Designing a minibinder against a Streptomyces DsbA family protein

The binder covers a surface built from a short loop, the helix that follows it and the edge of a nearby strand, where nonpolar side chains lie among charged ones. The target is a DsbA family protein from Streptomyces, possibly a single domain of it, and the binder is a 63-residue minibinder with two helices. All structures and binding effects here are computed rather than measured.

Target sequence: MNDSAPASPARPVLDVWCELQCSDCGTALEDLHALRERYGDRLELRLRHFPLDKHKHAYAAAQAAEEALDQGQGWPFVEAVLARVAEFDSAGEQVLLDVARELGLDAEELDTALIDGRHTLIVDADQAEGKAIGVTGTPTYVIDGERLDGGQSQEGLRERIETIVDRLLAA

Starting binder: MSEEEFLRFLEKHLKKQVEYYLERYRKRKNGKGGKSAEELVEDIARMFIESVERYLRRELRRR

Backbone model:
Amino acid sequence: MNDSAPASPARPVLDVWCELQCSDCGTALEDLHALRERYGDRLELRLRHFPLDKHKHAYAAAQAAEEALDQGQGWPFVEAVLARVAEFDSAGEQVLLDVARELGLDAEELDTALIDGRHTLIVDADQAEGKAIGVTGTPTYVIDGERLDGGQSQEGLRERIETIVDRLLAA
Amino acid sequence: MSEEEFLRFLEKHLKKQVEYYLERYRKRKNGKGGKSAEELVEDIARMFIESVERYLRRELRRR
Repeated sequence: MNDSAPASPARPVLDVWCELQCSDCGTALEDLHALRERYGDRLELRLRHFPLDKHKHAYAAAQAAEEALDQGQGWPFVEAVLARVAEFDSAGEQVLLDVARELGLDAEELDTALIDGRHTLIVDADQAEGKAIGVTGTPTYVIDGERLDGGQSQEGLRERIETIVDRLLAA
Repeated sequence: MSEEEFLRFLEKHLKKQVEYYLERYRKRKNGKGGKSAEELVEDIARMFIESVERYLRRELRRR
């Protein structure tokens, strides 16, 4: 034992409590893209599921996102679905299969995952954890134990996140 | 979360998961033969185990 390793900054994690039928989460992608561009691999963006009961397809969409992640394209799937939120009203869950095909995912396996519920514990556990820490809407951000509500004021939100990330990286 | 709170969450989740599977199975079975009771029980048990395994793998990756 021994040898102090050179200090590596702990990689900050930004949890984003989100659901894929929420248009505000789609708007939030601009901030997430800017954060990804600014910090690259020094910041982890982590999706936390929070399907709202009022959105009929949000629970299925969360499961589909987990299946897409298992197939190697989690965020690309999430972003593509959020760009097409308006299509849920007419196409229902078909939006999810269409996005999977466009990304070259195995859409038949994704459809099977929606039926057999293999991702339901992950989604339910995220939702329960979000409720326990006071999440009531989407998007909601958590970093370094601080919750930032995206639905109340968007002004200065990315700047606040950047302030926290910069502080964590400097430690 | 206390052990008791977690056990209540898990019980509620299990009930929801069974209901979820049955609703999807009923809608999906057109054009396919029906499953026996034993097959349905096996599917539900497998679904739960796999869902737990995926959850645990994710939690382990999170440090």

Each design is made from the best design so far and compared with it. Only the substitutions of an improved design carry forward.

Is Ser51Asn, in the binder's second helix, likely to hurt the interaction? Result: No, it is predicted to help, and it carries forward. Ser51 hydrogen-bonds to the backbone of target Leu121. Asn51 keeps that bond and also reaches the backbones of target Gly117, Arg118 and Thr120. Its amide can both donate and accept hydrogen bonds, which probably suits the exposed backbone where loop meets helix.

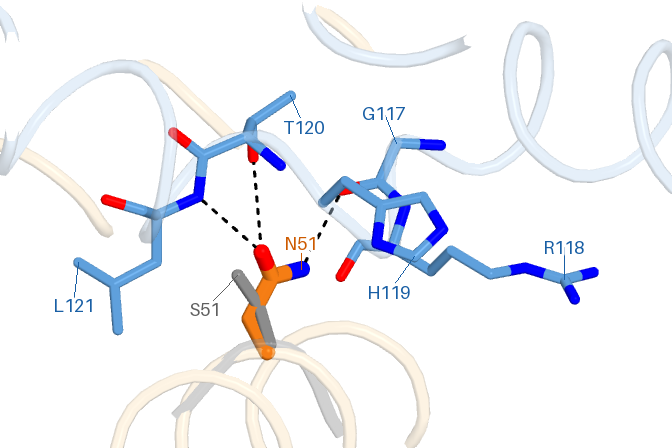
Ser51Asn beside target Gly117 to Leu121, with the old side chain gray, the new one orange and target residues blue. The close-ups each come from a single predicted structure, whose polar contacts are dashed; the discussion ignores those that don't recur across predictions.

Are Leu10Tyr, Arg24Tyr, Arg54Lys and Arg58Trp worth making together? Result: Probably not; predicted binding falls sharply. Beforehand, binder Leu10 touches target Leu121, while binder Arg24, Arg54 and Arg58 form salt bridges with target Glu93, Asp70 and Asp126, respectively. The new design cannot be placed reliably on the target. Added bulk and lost charge pairs are plausible causes, but no single substitution can be blamed.

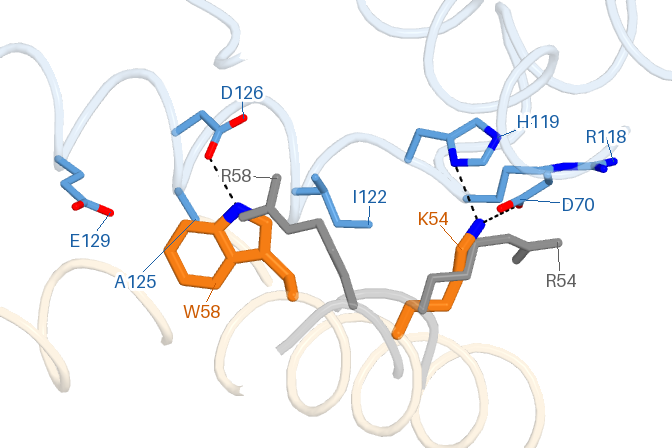
Arg54Lys and Arg58Trp near target Asp70, Arg118, Ile122 and Asp126.

Are Glu5Met and Gln17Leu, in the first helix, harmful or helpful? Result: Helpful, by prediction, and both are kept. Binder Gln17 only grazes target Gly117 and Thr120, whereas Leu17 rests against Gly117. Glycine leaves room for a nonpolar neighbor, which may explain the gain. Binder position 5 has no steady contact either way, though its contribution cannot be separated.

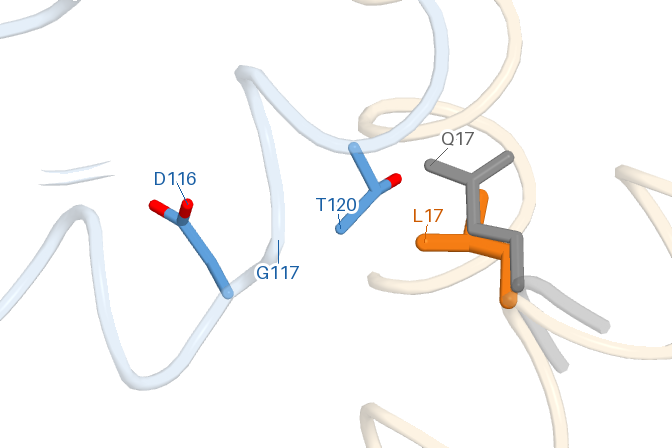
Gln17Leu beside target Asp116, Gly117 and Thr120.

Would Arg24Tyr with Met47Arg weaken the interaction? Result: Yes, it likely would. Binder Arg47 adds a salt bridge and a backbone hydrogen bond to target Asp116, which Met47 simply touches. However, binder Tyr24 gives up the arginine's salt bridge with target Glu93 and its contact with Ile115, and binder Leu17 leaves target Gly117. The losses apparently outweigh the new charge pair.

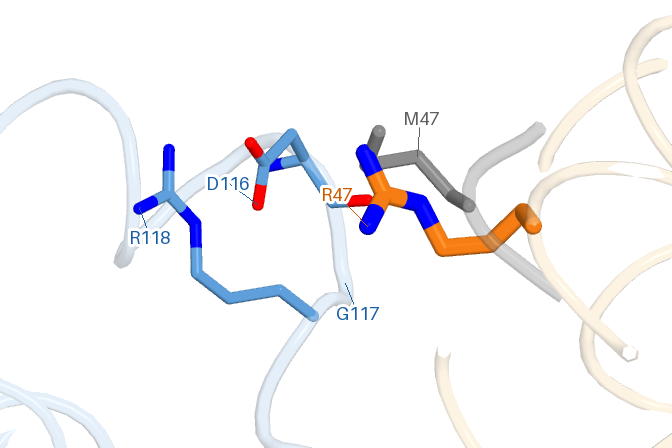
Met47Arg beside target Asp116, Gly117 and Arg118.

Is it worth trying Tyr21Arg with Glu50Gln? Result: Probably not; binding is predicted to fall. Binder Tyr21 lies against target Asp116, and Arg21 keeps that contact and hydrogen-bonds to its backbone, without forming a salt bridge. Binder position 50 loses a faint contact with target Arg118. These small changes do not explain the decline.

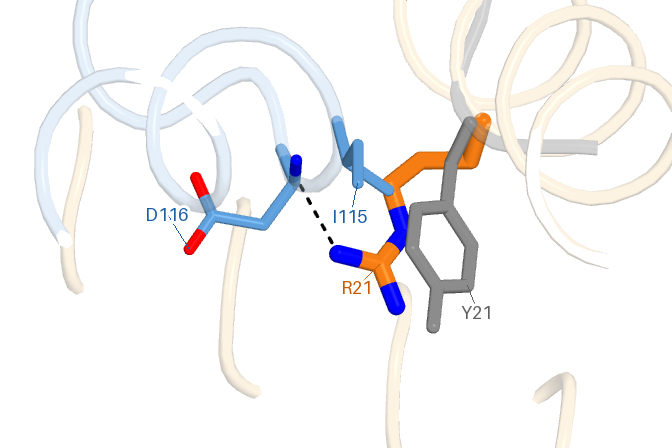
Tyr21Arg beside target Ile115 and Asp116.

Do Leu10Ile, Tyr20His, Arg24Lys and Met47Pro harm or help the complex? Result: They are predicted to harm it greatly. Binder Ile10, Lys24 and Pro47 preserve their predecessors' contacts. Binder His20 keeps the tyrosine's hydrogen bond to the backbone of target Leu114 but loses Tyr59, Gln63, Gly117 and Thr120. Proline may also disrupt the second helix, since it lacks a backbone amide hydrogen, so the cause remains uncertain.

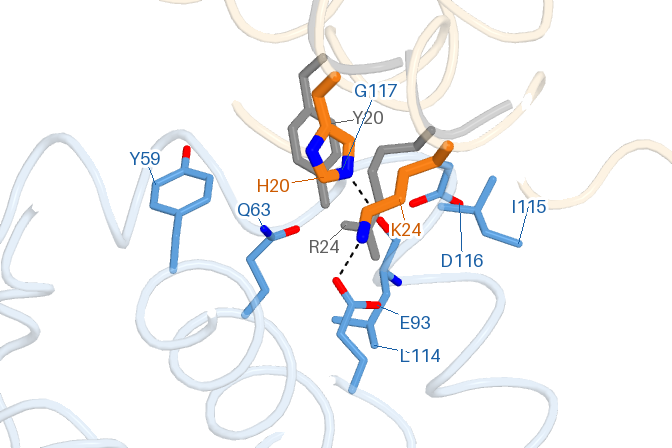
Tyr20His and Arg24Lys near target Tyr59, Gln63, Glu93 and Leu114.

Are Tyr25Gln and Arg58Met likely to hurt the interaction? Result: Yes, weaker binding is predicted. Binder position 25 has no steady contact before or after. Binder Met58 still touches target Ile122 but cannot make the arginine's salt bridge with Asp126. That pairing seems to matter more than escaping the like charge of target Arg48.

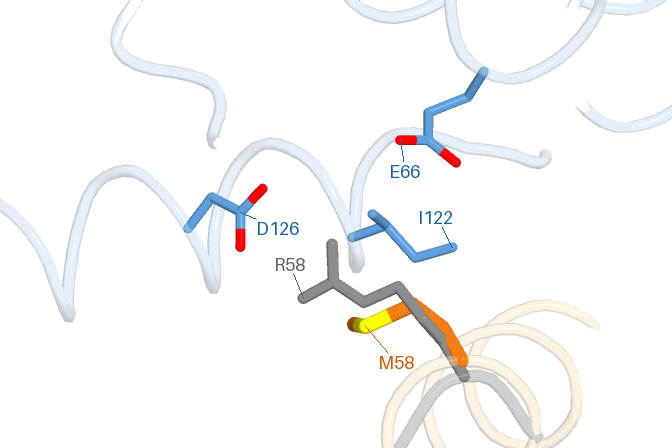
Arg58Met near target Glu66, Ile122 and Asp126.

Would Phe9Leu, His13Leu, Val41Ala and Arg62Tyr be worthwhile? Result: Probably, yes. A gain in binding is predicted, and all four carry forward. On the target helix, binder position 9 trades Leu121 for Ala128, and position 13 still touches Thr120 but loses its hydrogen bond. Binder Tyr62 lies against target Val13, Glu44 and Arg46, removing a positive charge from beside target Arg46 and Arg48. Binder position 41 remains out of contact.

Reduced repulsion and a different nonpolar fit may both contribute. The whole binder also shifts, moving its Tyr20 from target Tyr59, Gln63 and Leu114 to Ile115 and Asp116, so the credit belongs to the set.

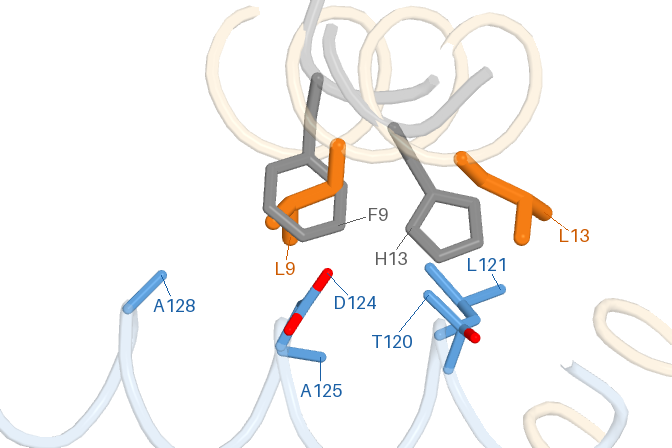
Phe9Leu and His13Leu along target Thr120, Leu121, Asp124, Ala125 and Ala128.

Are Met5Tyr and Tyr62Trp harmful or helpful? Result: Neither; the predicted effect is roughly neutral, and they are left behind. Binder Tyr5 touches target Ala128, as Met5 now does. Binder Trp62 leaves target Val13 and Glu44 for a patch including Leu47, Leu69, Trp75 and Val78, and hydrogen-bonds to Glu66. Losses elsewhere, including the salt bridge from binder Lys16 to target Asp124, may offset this broader contact.

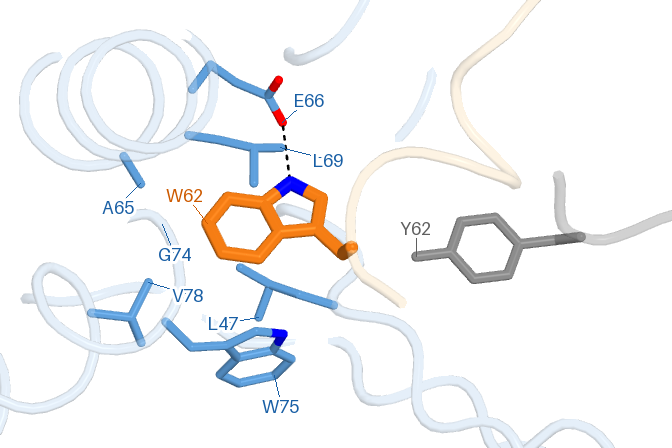
Tyr62Trp near target Leu47, Glu66, Leu69, Trp75 and Val78, with the old binder overlaid on the new pose.

Could Met5Ser with Leu17Asn hurt the interaction? Result: Yes, a large loss of binding is predicted. Binder Ser5 no longer reaches target Ala128, and Asn17 only skims Asp116 and Gly117. Binder Leu9 and Leu13 also lose contacts. Shorter or more polar side chains at these positions probably loosen the first helix's hold.

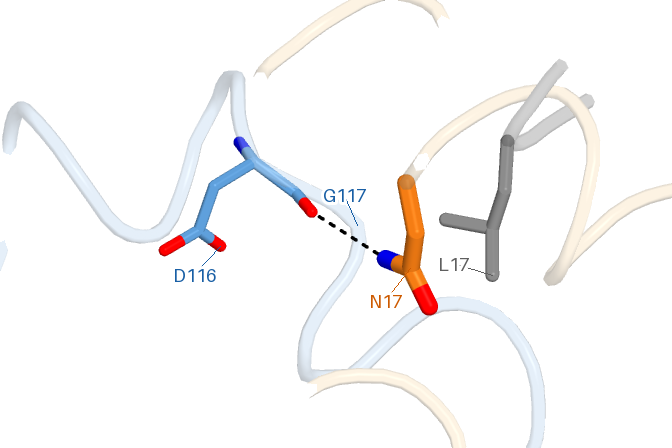
Leu17Asn beside target Asp116 and Gly117.

Is Lys12Glu worth making? Result: Not for binding; little change is expected, and it is not kept. Binder Lys12 has only a marginal contact with target Asp124, and Glu12 has no steady one. The position seems too peripheral for a charge reversal to matter.

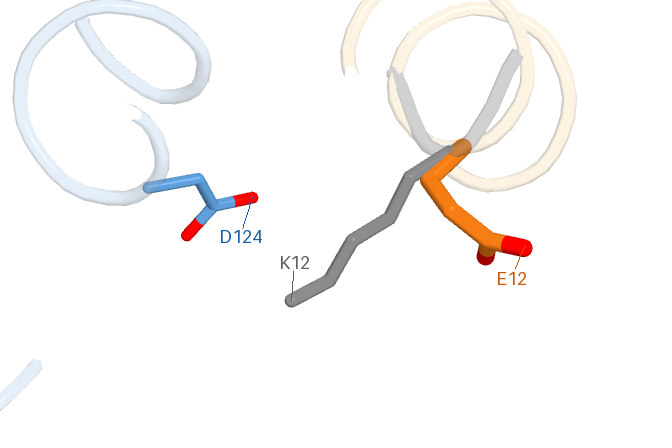
Lys12Glu near target Asp124.

Do Tyr20Gln and Lys35Met harm or help? Result: They are predicted to help, and both are kept. Binder Tyr20 leans on target Ile115 and Asp116, whereas the slimmer Gln20 hydrogen-bonds to the backbone of Ile115. Binder Arg24 now bonds to that backbone too, and binder Arg58 gains a salt bridge with target Glu66. Position 35, in the binder's loop, has no steady contact, so Gln20 is the likelier cause, though it is not tested alone.

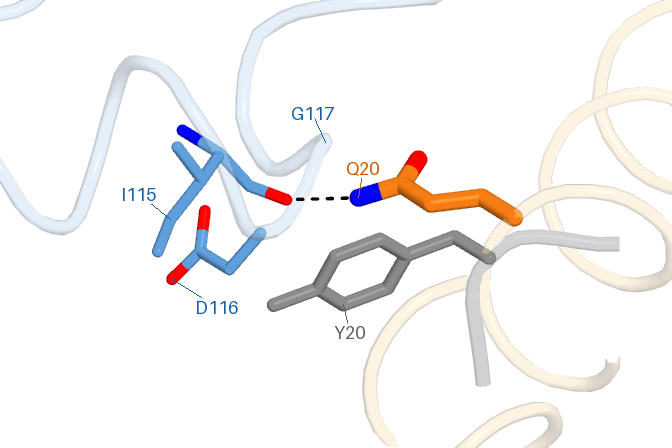
Tyr20Gln beside target Ile115, Asp116 and Gly117.

Are Met5Arg, Leu9Gln, Arg24Ala and Arg61Leu likely to weaken the complex? Result: Yes, they likely do. Binder Arg5 still touches target Ala128 and adds a salt bridge with Glu129. However, binder Gln9 keeps only Ala125 of the leucine's target contacts, and binder Ala24 loses the hydrogen bond to target Ile115. Binder position 61 stays out of contact. Again, a new salt bridge seems unable to repay the losses.

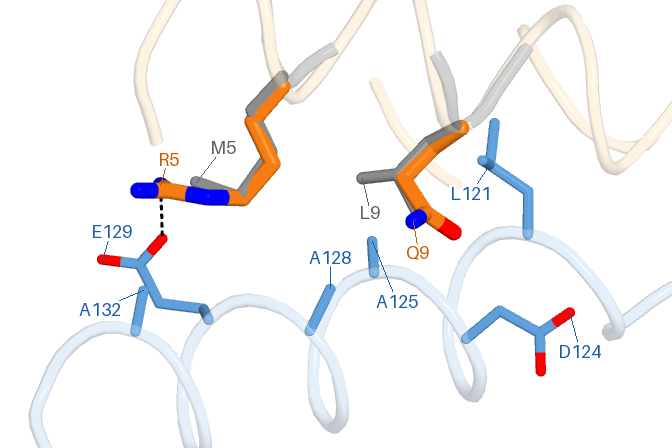
Leu9Gln and Met5Arg near target Asp124, Ala125, Ala128 and Glu129.

Is Asn51Arg with Tyr62Gln worth it? Result: Probably not; binding is predicted to fall steeply. Binder Arg51 bonds to the backbones of target Asp116 and Gly117 but loses the asparagine's bonds to Thr120 and Leu121. Binder Gln62 hydrogen-bonds to target Arg46 but leaves Glu44. Binder Leu13 and Lys16 lose their hold on the target helix too. Arginine may be too long for the asparagine's niche, although either substitution could contribute.

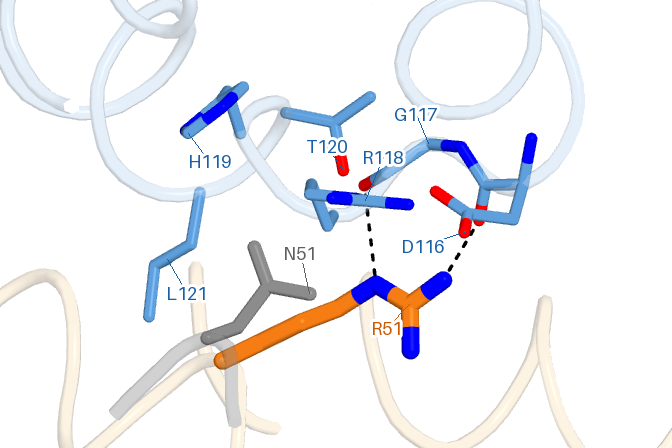
Asn51Arg beside target Asp116 to Leu121.

Are the binder substitutions Arg46Glu and Arg61Ala harmful or helpful? Result: Neither, according to the prediction, and they are not kept. Neither position contacts the target steadily before or after, which probably explains the tolerance. Binder Arg58 loses target Glu66 and binder Tyr62 loses target Glu44, at no evident cost.

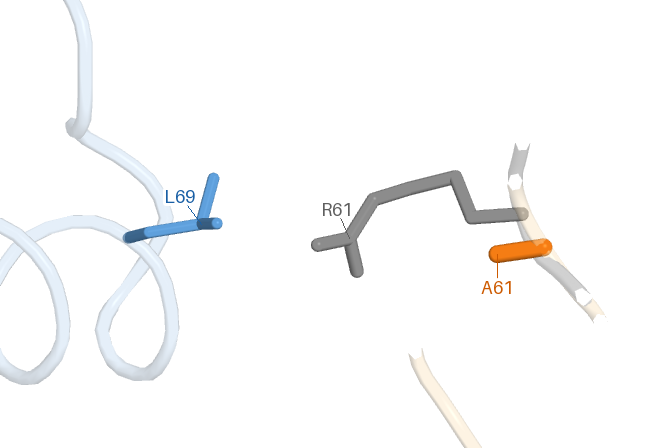
Arg61Ala near target Leu69.

Would Arg8Glu with Tyr55Phe hurt the interaction? Result: No, predicted binding stays about the same, and they are not kept. Binder position 8 remains out of contact. Binder Phe55 covers target Leu121, Ile122 and Ala125 just as Tyr55 does, suggesting that the ring does the work and the hydroxyl is dispensable.

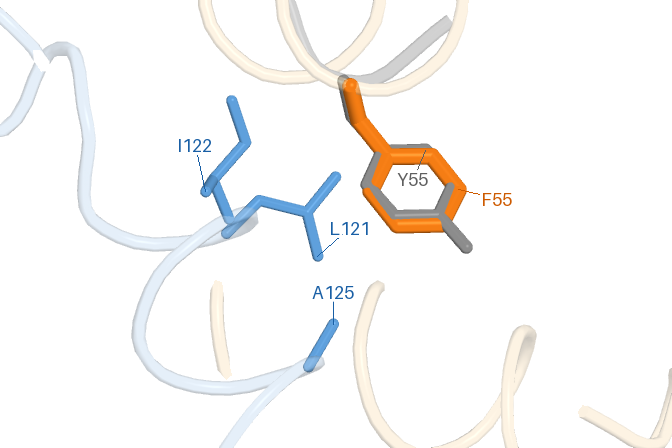
Tyr55Phe against target Leu121, Ile122 and Ala125.

The best design overall carries Glu5Met, Phe9Leu, His13Leu, Gln17Leu, Tyr20Gln, Lys35Met, Val41Ala, Ser51Asn and Arg62Tyr. It is predicted to bind far better than the starting design, with a confidently modelled interface.

Final binder: MSEEMFLRLLEKLLKKLVEQYLERYRKRKNGKGGMSAEELAEDIARMFIENVERYLRRELRYR

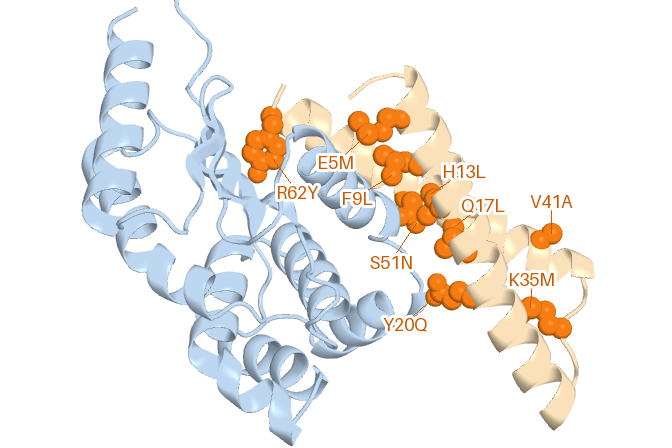
The whole final complex, with the target pale blue, the binder pale orange and side chains that differ from the start as orange spheres.

What does this target want from a binder? The predictions favor nonpolar cover for its helix from Thr120 to Ala128, supplied by binder Met5, Leu9, Leu10 and Leu13 and an aromatic ring at position 55. They favor amides against the exposed backbone from target Ile115 to Leu121. Binder Asn51 has the clearest support, with Gln20 and Arg24 bonding alongside it and Tyr21 and Met47 resting on target Asp116. Leucine is favored at binder position 17, although its contact is not steady in the final model.

Around this core, the predictions favor keeping binder Lys16, Arg54 and Arg58 opposite target Asp124, Asp70 and Asp126, respectively, and an uncharged aromatic at binder position 62 beside target Arg46. Judging from combined substitutions, they disfavor polar replacements at binder positions 9 and 17, a long side chain at 51, proline in the second helix, and giving up existing contacts for a new salt bridge.